# Side-chain changes in a minibinder against a halobacterial output domain

The target was a halobacterial output domain-containing protein from Natronolimnobius, and the sequence used may represent one domain of it.

Target sequence: MPDITSRKTDRLVVIDTDIGHSLYYDPGRGTYHSWYDSEAYEPITTRLLVGVATALETEIADLEALGDHINPDALNALCTHWGAESRTVSGSVSFRYERCQITVDADGEIIIDPRDEVPL

Its site combined nonpolar side chains on helices with surrounding loops and many acidic residues. The binder was a 69-residue minibinder.

Starting binder sequence: PSEKELEEARELMLIFIRAIYGPSARILSVEAREKNGRRFYEAVFSFYDKNGNLIIKTSKFNEFRRRRR

Predicted structure:
């Protein structure tokens, strides 16, 4: 039973965050990736904030309030719904936050594309 | 968790809560909980929404993992 499929994380660089969240960097796209655990109690907004702060090399306390850009309760509820349907749910939501393009999909992936790289 | 651990977790949770809901957010209480061998925190907090209404919510936060060494 060999695994012949290259996993998405096989080409990614692991970034160890200060609070223990796993974050992955794709040097080919310049994007940051995280996967939330639908069986954990952690809200997706926490992982999203860690990812954005890391991508921008800034502090979470210095970020604009996420709730000014997307309803955080609606986002959490959608991700909870996706996680509860383990088989056939599909979909994604995309929005801009802190000059990043953010995509969250039903596979549990958070994609952070830092559009403006001037601070880096 | 010790009182020190709880206070450190509370401080970090407030940073996240304010980054989500805005600088008006305040933590009203935090309790350490455990279910199925998993430890987490449950925070009750308040903030003002865009319409100026005071909102009270509860959120769960996984135990924050410390850096090794």

In the starting model, binder helix 1 lay against target residues including T46, L49, V50, I60 and P72. Binder strands 2 and 3 met the target loop around Y41 and E42, and the binder's C-terminal loop reached target D18 and G20.

All structures and binding outcomes described here were computed by a predictive model, and none was measured experimentally. Each variant was made from, and compared with, the best design up to that point, termed the parent sequence.

## 1. N62D

The N62D change in binder strand 3 left predicted affinity about the same and was not kept. Asparagine had hydrogen-bonded to target E42. Aspartate bonded instead to the backbone of target Y41 and touched A40, but placed its negative charge near E42. Binder K35 also gained a hydrogen bond with Y41, so the new contacts may have offset the repulsion.

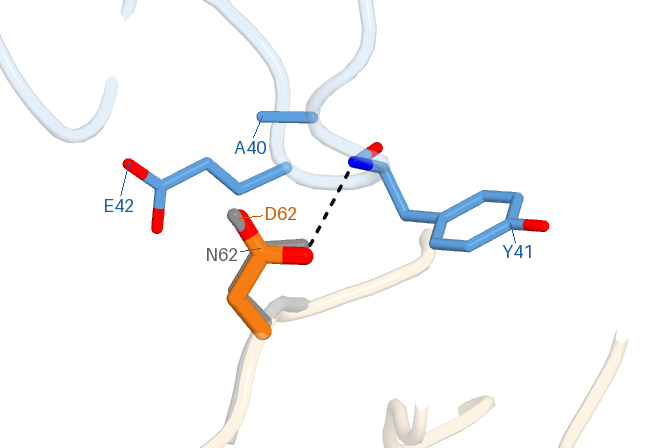
Binder change N62D beside target A40, Y41 and E42, with the old side chain in gray, the new one in orange and target residues in blue. Only one of the repeated predictions is pictured each time, with dashes for its possible hydrogen bonds; the text goes by what most predictions agree on, which may be fewer bonds.

## 2. A19K

Predicted affinity fell with A19K in helix 1, and alanine was retained. Both residues contacted target L49 and formed a main-chain hydrogen bond with L66. Lysine also reached target I60, A61 and L63, bonding to the backbones of the latter two. The added contacts did not explain the decline, although confining a charged group against nonpolar surface may have been costly.

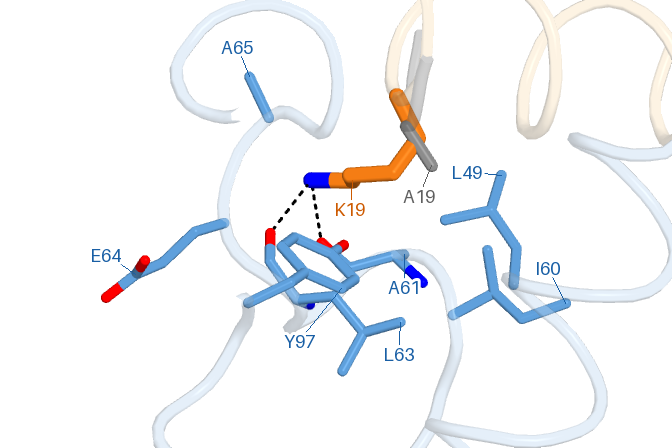
Binder change A19K among target residues including L49, I60, A61 and L63.

## 3. K60M

K60M in strand 3 had a neutral predicted effect and was set aside. Methionine rested against target Y41 as lysine had, suggesting that this contact did not need a positive charge. Elsewhere, binder R67 lost its contact with target D18.

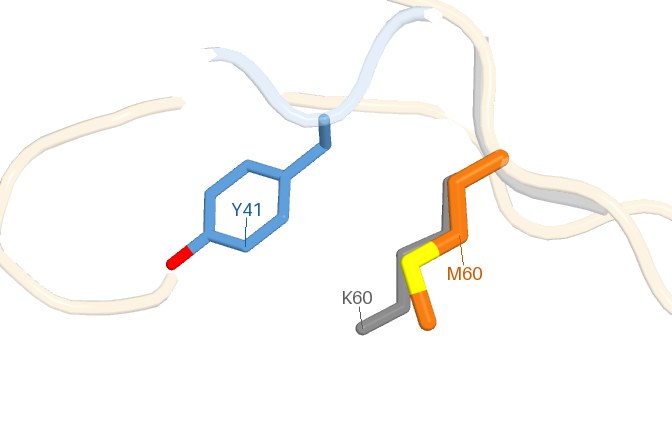
Binder change K60M next to target Y41.

## 4. R65Q

With R65Q in the C-terminal loop, predicted affinity held steady and the parent sequence stood. Arginine had lain against target G20, whereas glutamine only grazed D18, I19 and G20. The contact between binder R67 and target D18 also disappeared, so neither arginine contact seemed to contribute much.

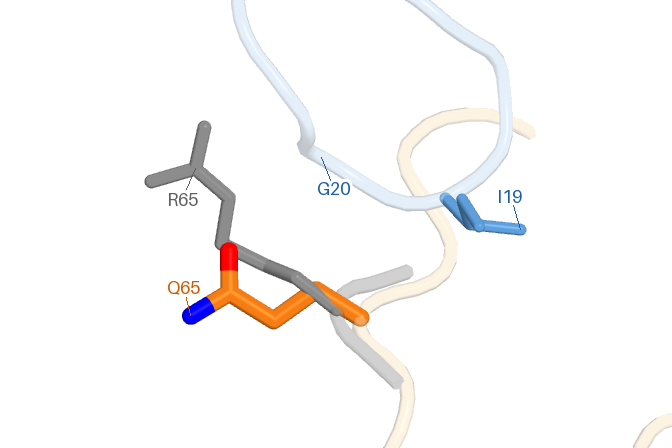
Binder change R65Q with target I19 and G20.

## 5. I15V

The helix 1 change I15V was predicted neither to stabilize nor to destabilize the complex, and was not adopted. Valine, one carbon smaller, still met target I60 but no longer reached A61. Binder R38 meanwhile gained a salt bridge with target D37.

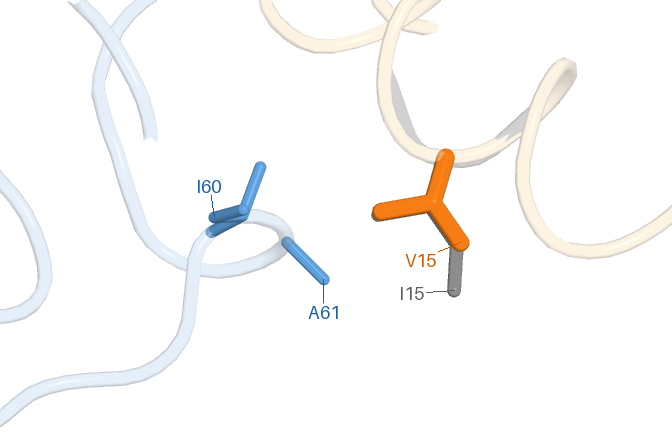
Binder change I15V beside target I60 and A61.

## 6. F16L, I20W, K35E and I55R

Together, F16L, I20W, K35E and I55R were predicted to destabilize the complex greatly, and the variant was discarded. Binder F16 had spanned target I19, T46, L49, V50 and I60, of which leucine retained only T46 and I60. Tryptophan preserved the contacts of binder I20, adding target P43 and a hydrogen bond to T45. Binder position 35 stayed marginal to the interface, and position 55 made no lasting contact. Lost aromatic packing was a plausible cause, but no change was tested alone.

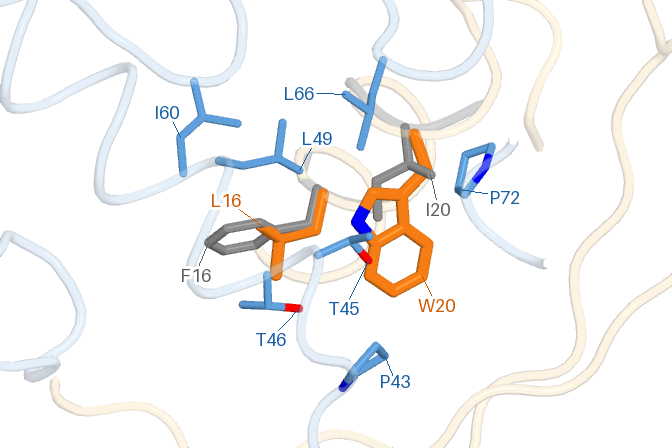
Binder changes I20W and F16L with target residues including T45, T46, L49, I60 and P72.

## 7. K50G

K50G made no appreciable difference to predicted affinity and was not carried forward. Neither lysine nor glycine at this binder loop position engaged the target consistently.

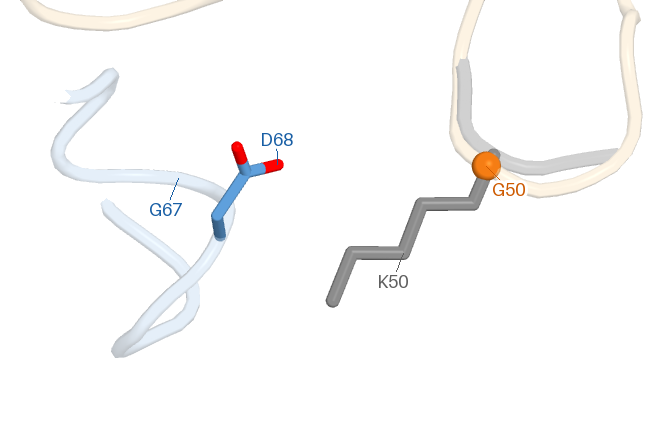
Binder change K50G, shown with target G67 and D68.

## 8. L12P, I15F, R38P and F61L

Predicted affinity fell sharply for the variant carrying L12P, I15F, R38P and F61L, which was dropped. The prolines removed a faint contact between binder L12 and target I19, and a hydrogen bond from binder R38 to the backbone of target E39. Binder F15 still met target I60 and A61, while binder position 61 remained peripheral. Proline lacks a backbone amide hydrogen and may have disturbed helix 1 and strand 2, although the four effects could not be separated.

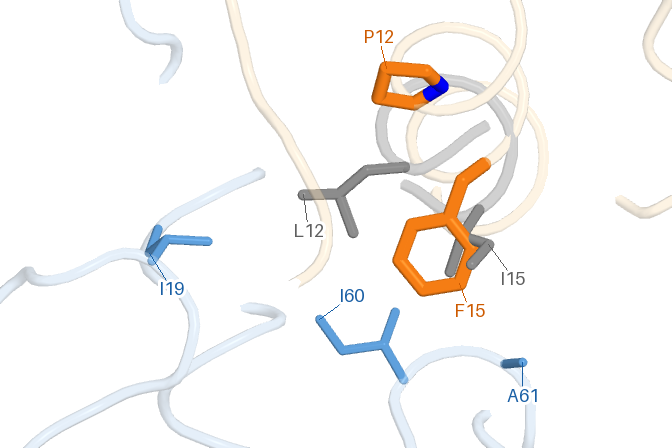
Binder changes I15F and L12P with target I19, I60 and A61.

## 9. R67Y

The predicted effect of R67Y in the C-terminal loop was negligible, and arginine stayed. Tyrosine gave up the contact with target D18 and found no stable replacement, while binder R38 formed a salt bridge with target D37. As in variants 3 and 4, the R67 contact appeared dispensable.

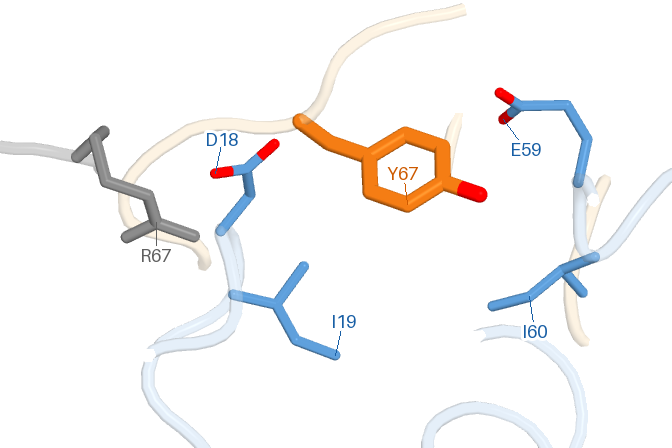
Binder change R67Y with target D18, I19, E59 and I60, the old binder superimposed on the new pose.

## 10. G22D, F40I, F64W and R67I

Combining G22D, F40I, F64W and R67I left predicted affinity roughly level, so none was kept. Binder W64 gained packing against target I19 and T46, and binder K35 and F61 settled against target Y41 and P43, respectively. However, binder I67 only brushed target D18, and binder R38 lost its bond to target E39. Binder I40 maintained the contact with target Y41, and position 22 still skimmed target A65. Gains and losses may have cancelled.

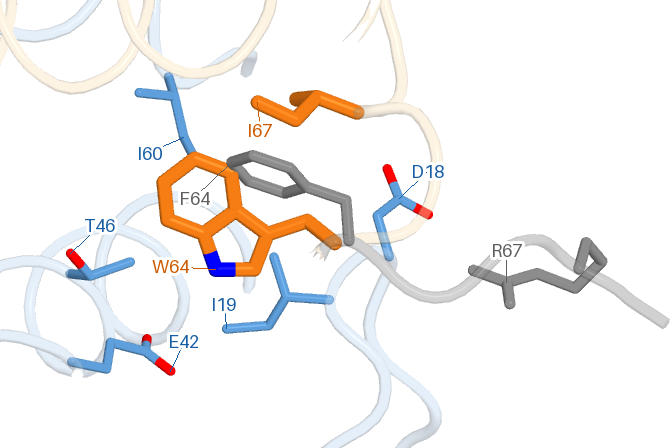
Binder changes R67I and F64W with target residues including D18, I19 and T46, the old binder overlaid on the new pose.

## 11. I20T and F64E

Predicted affinity rose with I20T and F64E, and this variant became the parent sequence. In helix 1, threonine kept the main-chain hydrogen bond to target G67 and the contact with P72, but relinquished T45 and L49. Binder E64 lightly touched target I19 and H21, whereas phenylalanine had lacked a steady partner. Backbone hydrogen bonds appeared between binder K35 and target Y41 and between binder N62 and target E42, while binder R67 left target D18. These bonds, or the removal of an unengaged nonpolar group, may have helped, but neither change could be credited alone.

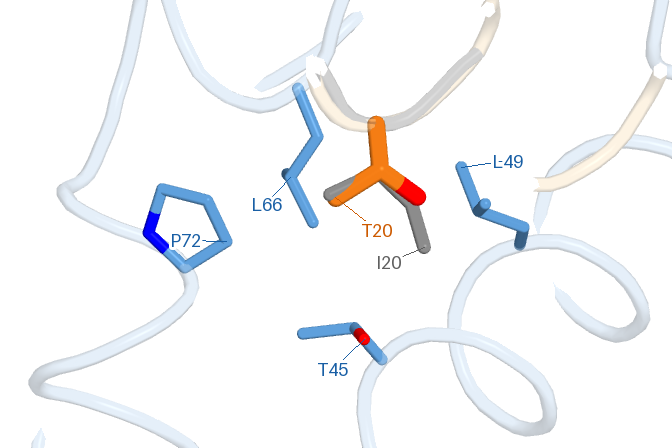
Binder change I20T with target T45, L49, L66 and P72.

## 12. R38Q

R38Q in strand 2 did not noticeably shift predicted affinity, and the parent sequence was retained. Arginine in this background leaned on target Y41, and glutamine did the same, suggesting that the charge mattered little.

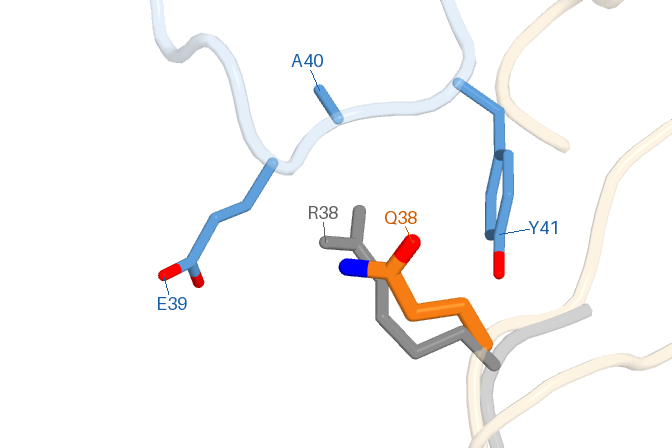
Binder change R38Q beside target E39, A40 and Y41.

## 13. A19G, K57F, F61W and N62Y

The predicted effect of A19G, K57F, F61W and N62Y was strongly negative, and all were rejected. The binder could not be placed reliably, so its new contacts were unknown. In the parent sequence, binder A19 had engaged target L49 and L66, K57 had formed a salt bridge with target D73, N62 had bonded with target E42, and F61 had been peripheral. Glycine may have weakened the helix, and three new aromatic side chains, one replacing the salt-bridging lysine, may have fitted poorly on strand 3.

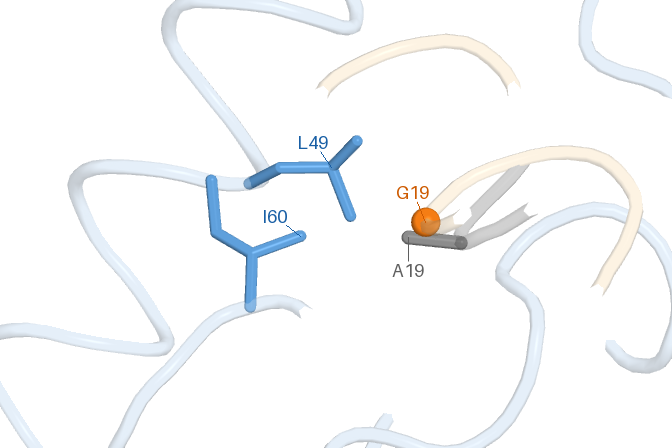
Binder change A19G with target L49 and I60.

## 14. R38Q, K60N, N62L and R65T

The set R38Q, K60N, N62L and R65T was predicted to stabilize the complex and was carried forward. Binder Q38 hydrogen-bonded to the backbone of target E39 and Y41 and lay against A40 and Y41. Binder L62 kept the backbone bond with target E42 and added packing with Y41, from which binder N60 largely withdrew. Where binder R65 had made no steady contact, threonine met target I19 and H21, bonded to E42 and formed a main-chain bond with G20.

Elsewhere, binder F61 and R68 gained contacts with target T46 and G20, respectively, and binder K35 lost its bond to target Y41. Because R38Q alone had been neutral, the benefit probably required one or more of the accompanying changes.

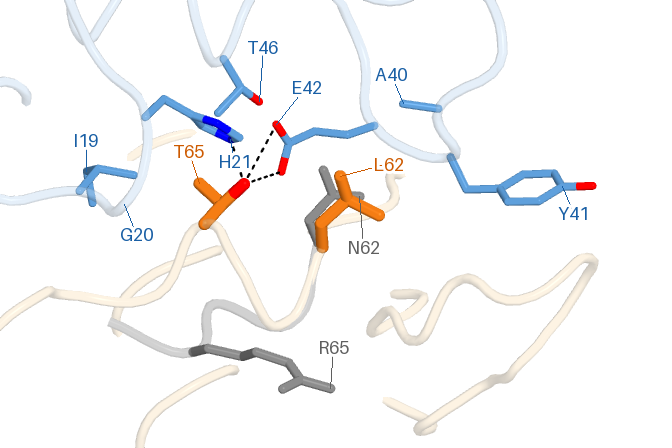
Binder changes R65T and N62L with target residues including G20, H21, Y41 and E42, the old binder superimposed on the new pose.

## 15. R68D

Predicted affinity was essentially unaltered by R68D, which was not kept. Aspartate near the binder's C-terminus lost arginine's contact with target G20, and the main-chain bond from binder T65 to that glycine also vanished. Neither interaction appeared essential.

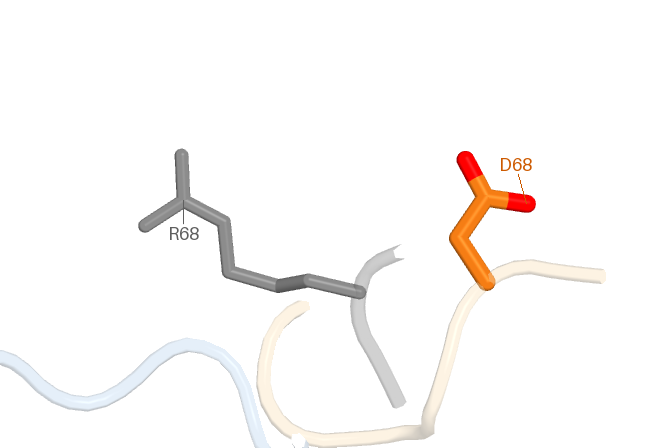
Binder change R68D, with the old binder overlaid on the new pose and no target residue near enough to draw.

## 16. N60V and L62D

Pairing N60V with L62D in strand 3 had a negative predicted effect, and the parent sequence stood. Valine made closer contact with target Y41, while aspartate lost that ring but kept the backbone bond with E42. Binder Q38 lost its bonds to target E39 and Y41 and its contact with A40. Since aspartate had been tolerated in variant 1, charge repulsion alone was an incomplete explanation, and the disrupted Q38 contacts may have mattered more.

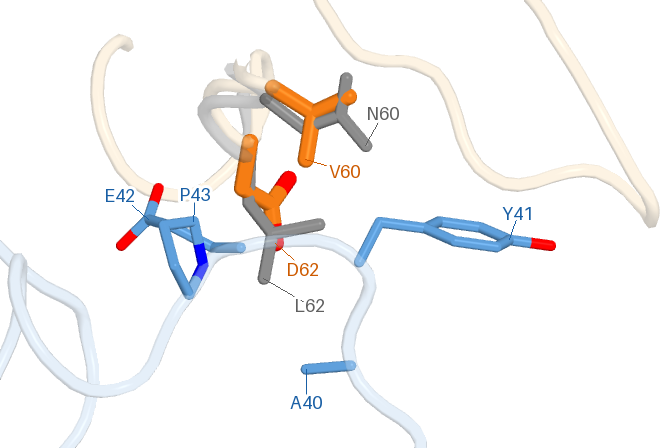
Binder changes L62D and N60V beside target A40, Y41, E42 and P43.

## 17. I17L

With I17L in helix 1, predicted affinity rose, and the change entered the parent sequence. Neither residue contacted the target steadily. Binder N60 gained packing with target Y41, but binder F61 lost target T46, binder L62 lost target Y41, and binder T65 lost its main-chain bond with target G20. The contacts did not account for the gain, which may have arisen within the binder's own fold, as leucine favors helices more than isoleucine does.

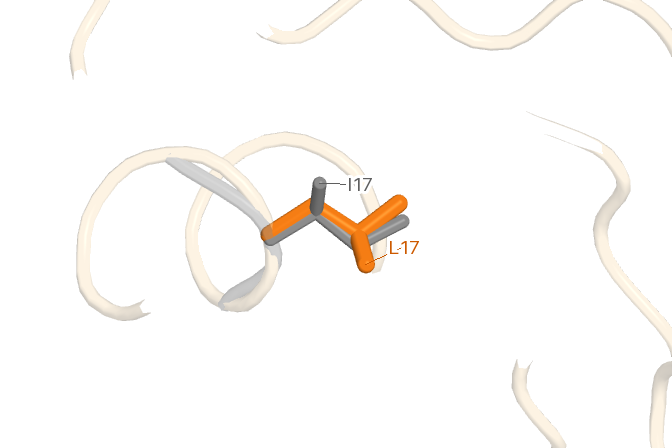
Binder change I17L, with no target residue close enough to be shown.

## 18. K35T

K35T in strand 1 was predicted to leave the complex about as stable as before, and was not adopted. Threonine lay against target Y41 just as lysine had, so this contact seemed to need neither length nor charge.

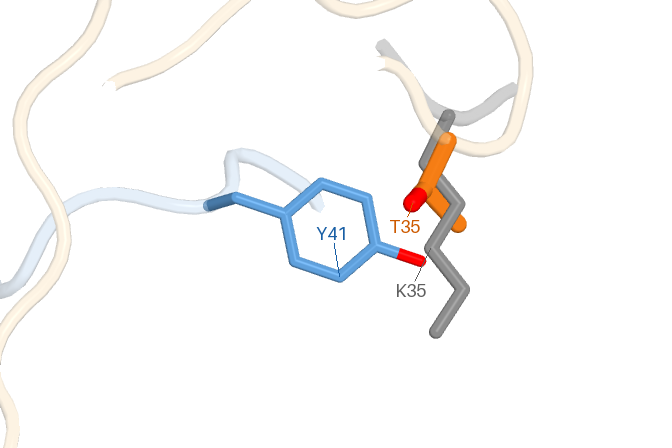
Binder change K35T next to target Y41.

## 19. N60R and T65R

N60R and T65R together were predicted to destabilize the complex and were discarded. Binder R60 still contacted target Y41, and R65 exchanged threonine's hydrogen bonds to target H21 and E42 for a salt bridge with E42. Backbone bonds from binder L62 to target E42 and from binder R68 to target D18 were lost, as was the contact of binder Q38 with target A40. The longer side chains may have disturbed a close fit despite their complementary charge.

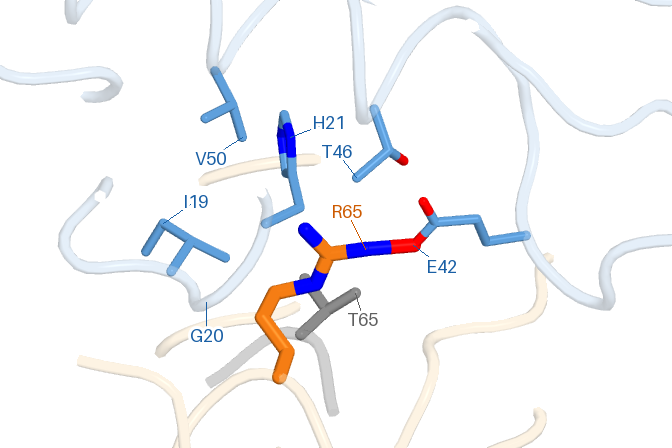
Binder change T65R among target residues including I19, G20, H21 and E42.

## Final design and target preferences

Variant 17 was the best design overall, carrying I17L, I20T, R38Q, K60N, N62L, F64E and R65T. Its predicted binding was far better than that of the starting design, and its interface was modelled with confidence.

Final binder sequence: PSEKELEEARELMLIFLRATYGPSARILSVEAREKNGQRFYEAVFSFYDKNGNLIIKTSNFLEETRRRR

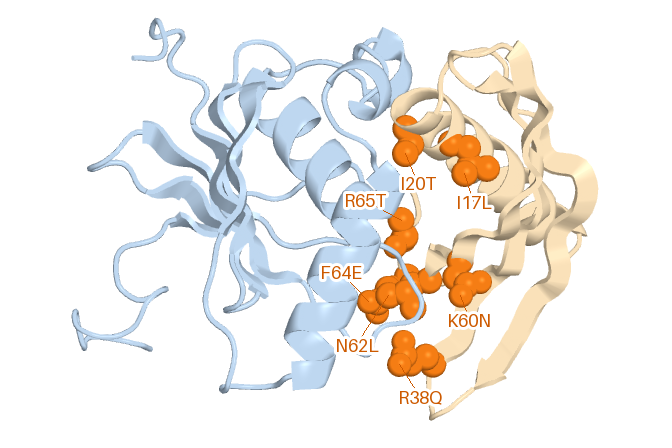
The whole final complex, with the target in pale blue, the binder in pale orange and side chains that differ from the start as orange spheres.

The predictions favored a helix presenting nonpolar side chains to the target surface around L49 and I60. Binder F16 supplied a broad aromatic contact, flanked by aliphatic L12 and I15, and a small alanine was preferred to lysine at position 19. Binder A19 and T20 made main-chain bonds with target L66 and G67, while binder Y21 and K57 engaged target D73 through a hydrogen bond and a salt bridge. Away from the interface, leucine was preferred to isoleucine at binder position 17.

Along the target loops, the predictions favored neutral side chains and hydrogen bonding, with binder Q38 against the backbone of target E39 and Y41, L62 against target E42, and T65 between target H21 and E42. These residues were supported as a group. Binder positions 35, 40 and 60 surrounded target Y41 and tolerated some substitution, as did loop positions 50, 67 and 68.

The predictions argued against lysine at binder position 19 and paired arginines at 60 and 65, despite the target's acidity, and against N60V combined with L62D. The largest predicted losses came from combinations that put proline in the helix and a strand, shrank F16 while enlarging position 20, or joined A19G with new aromatic residues on strand 3.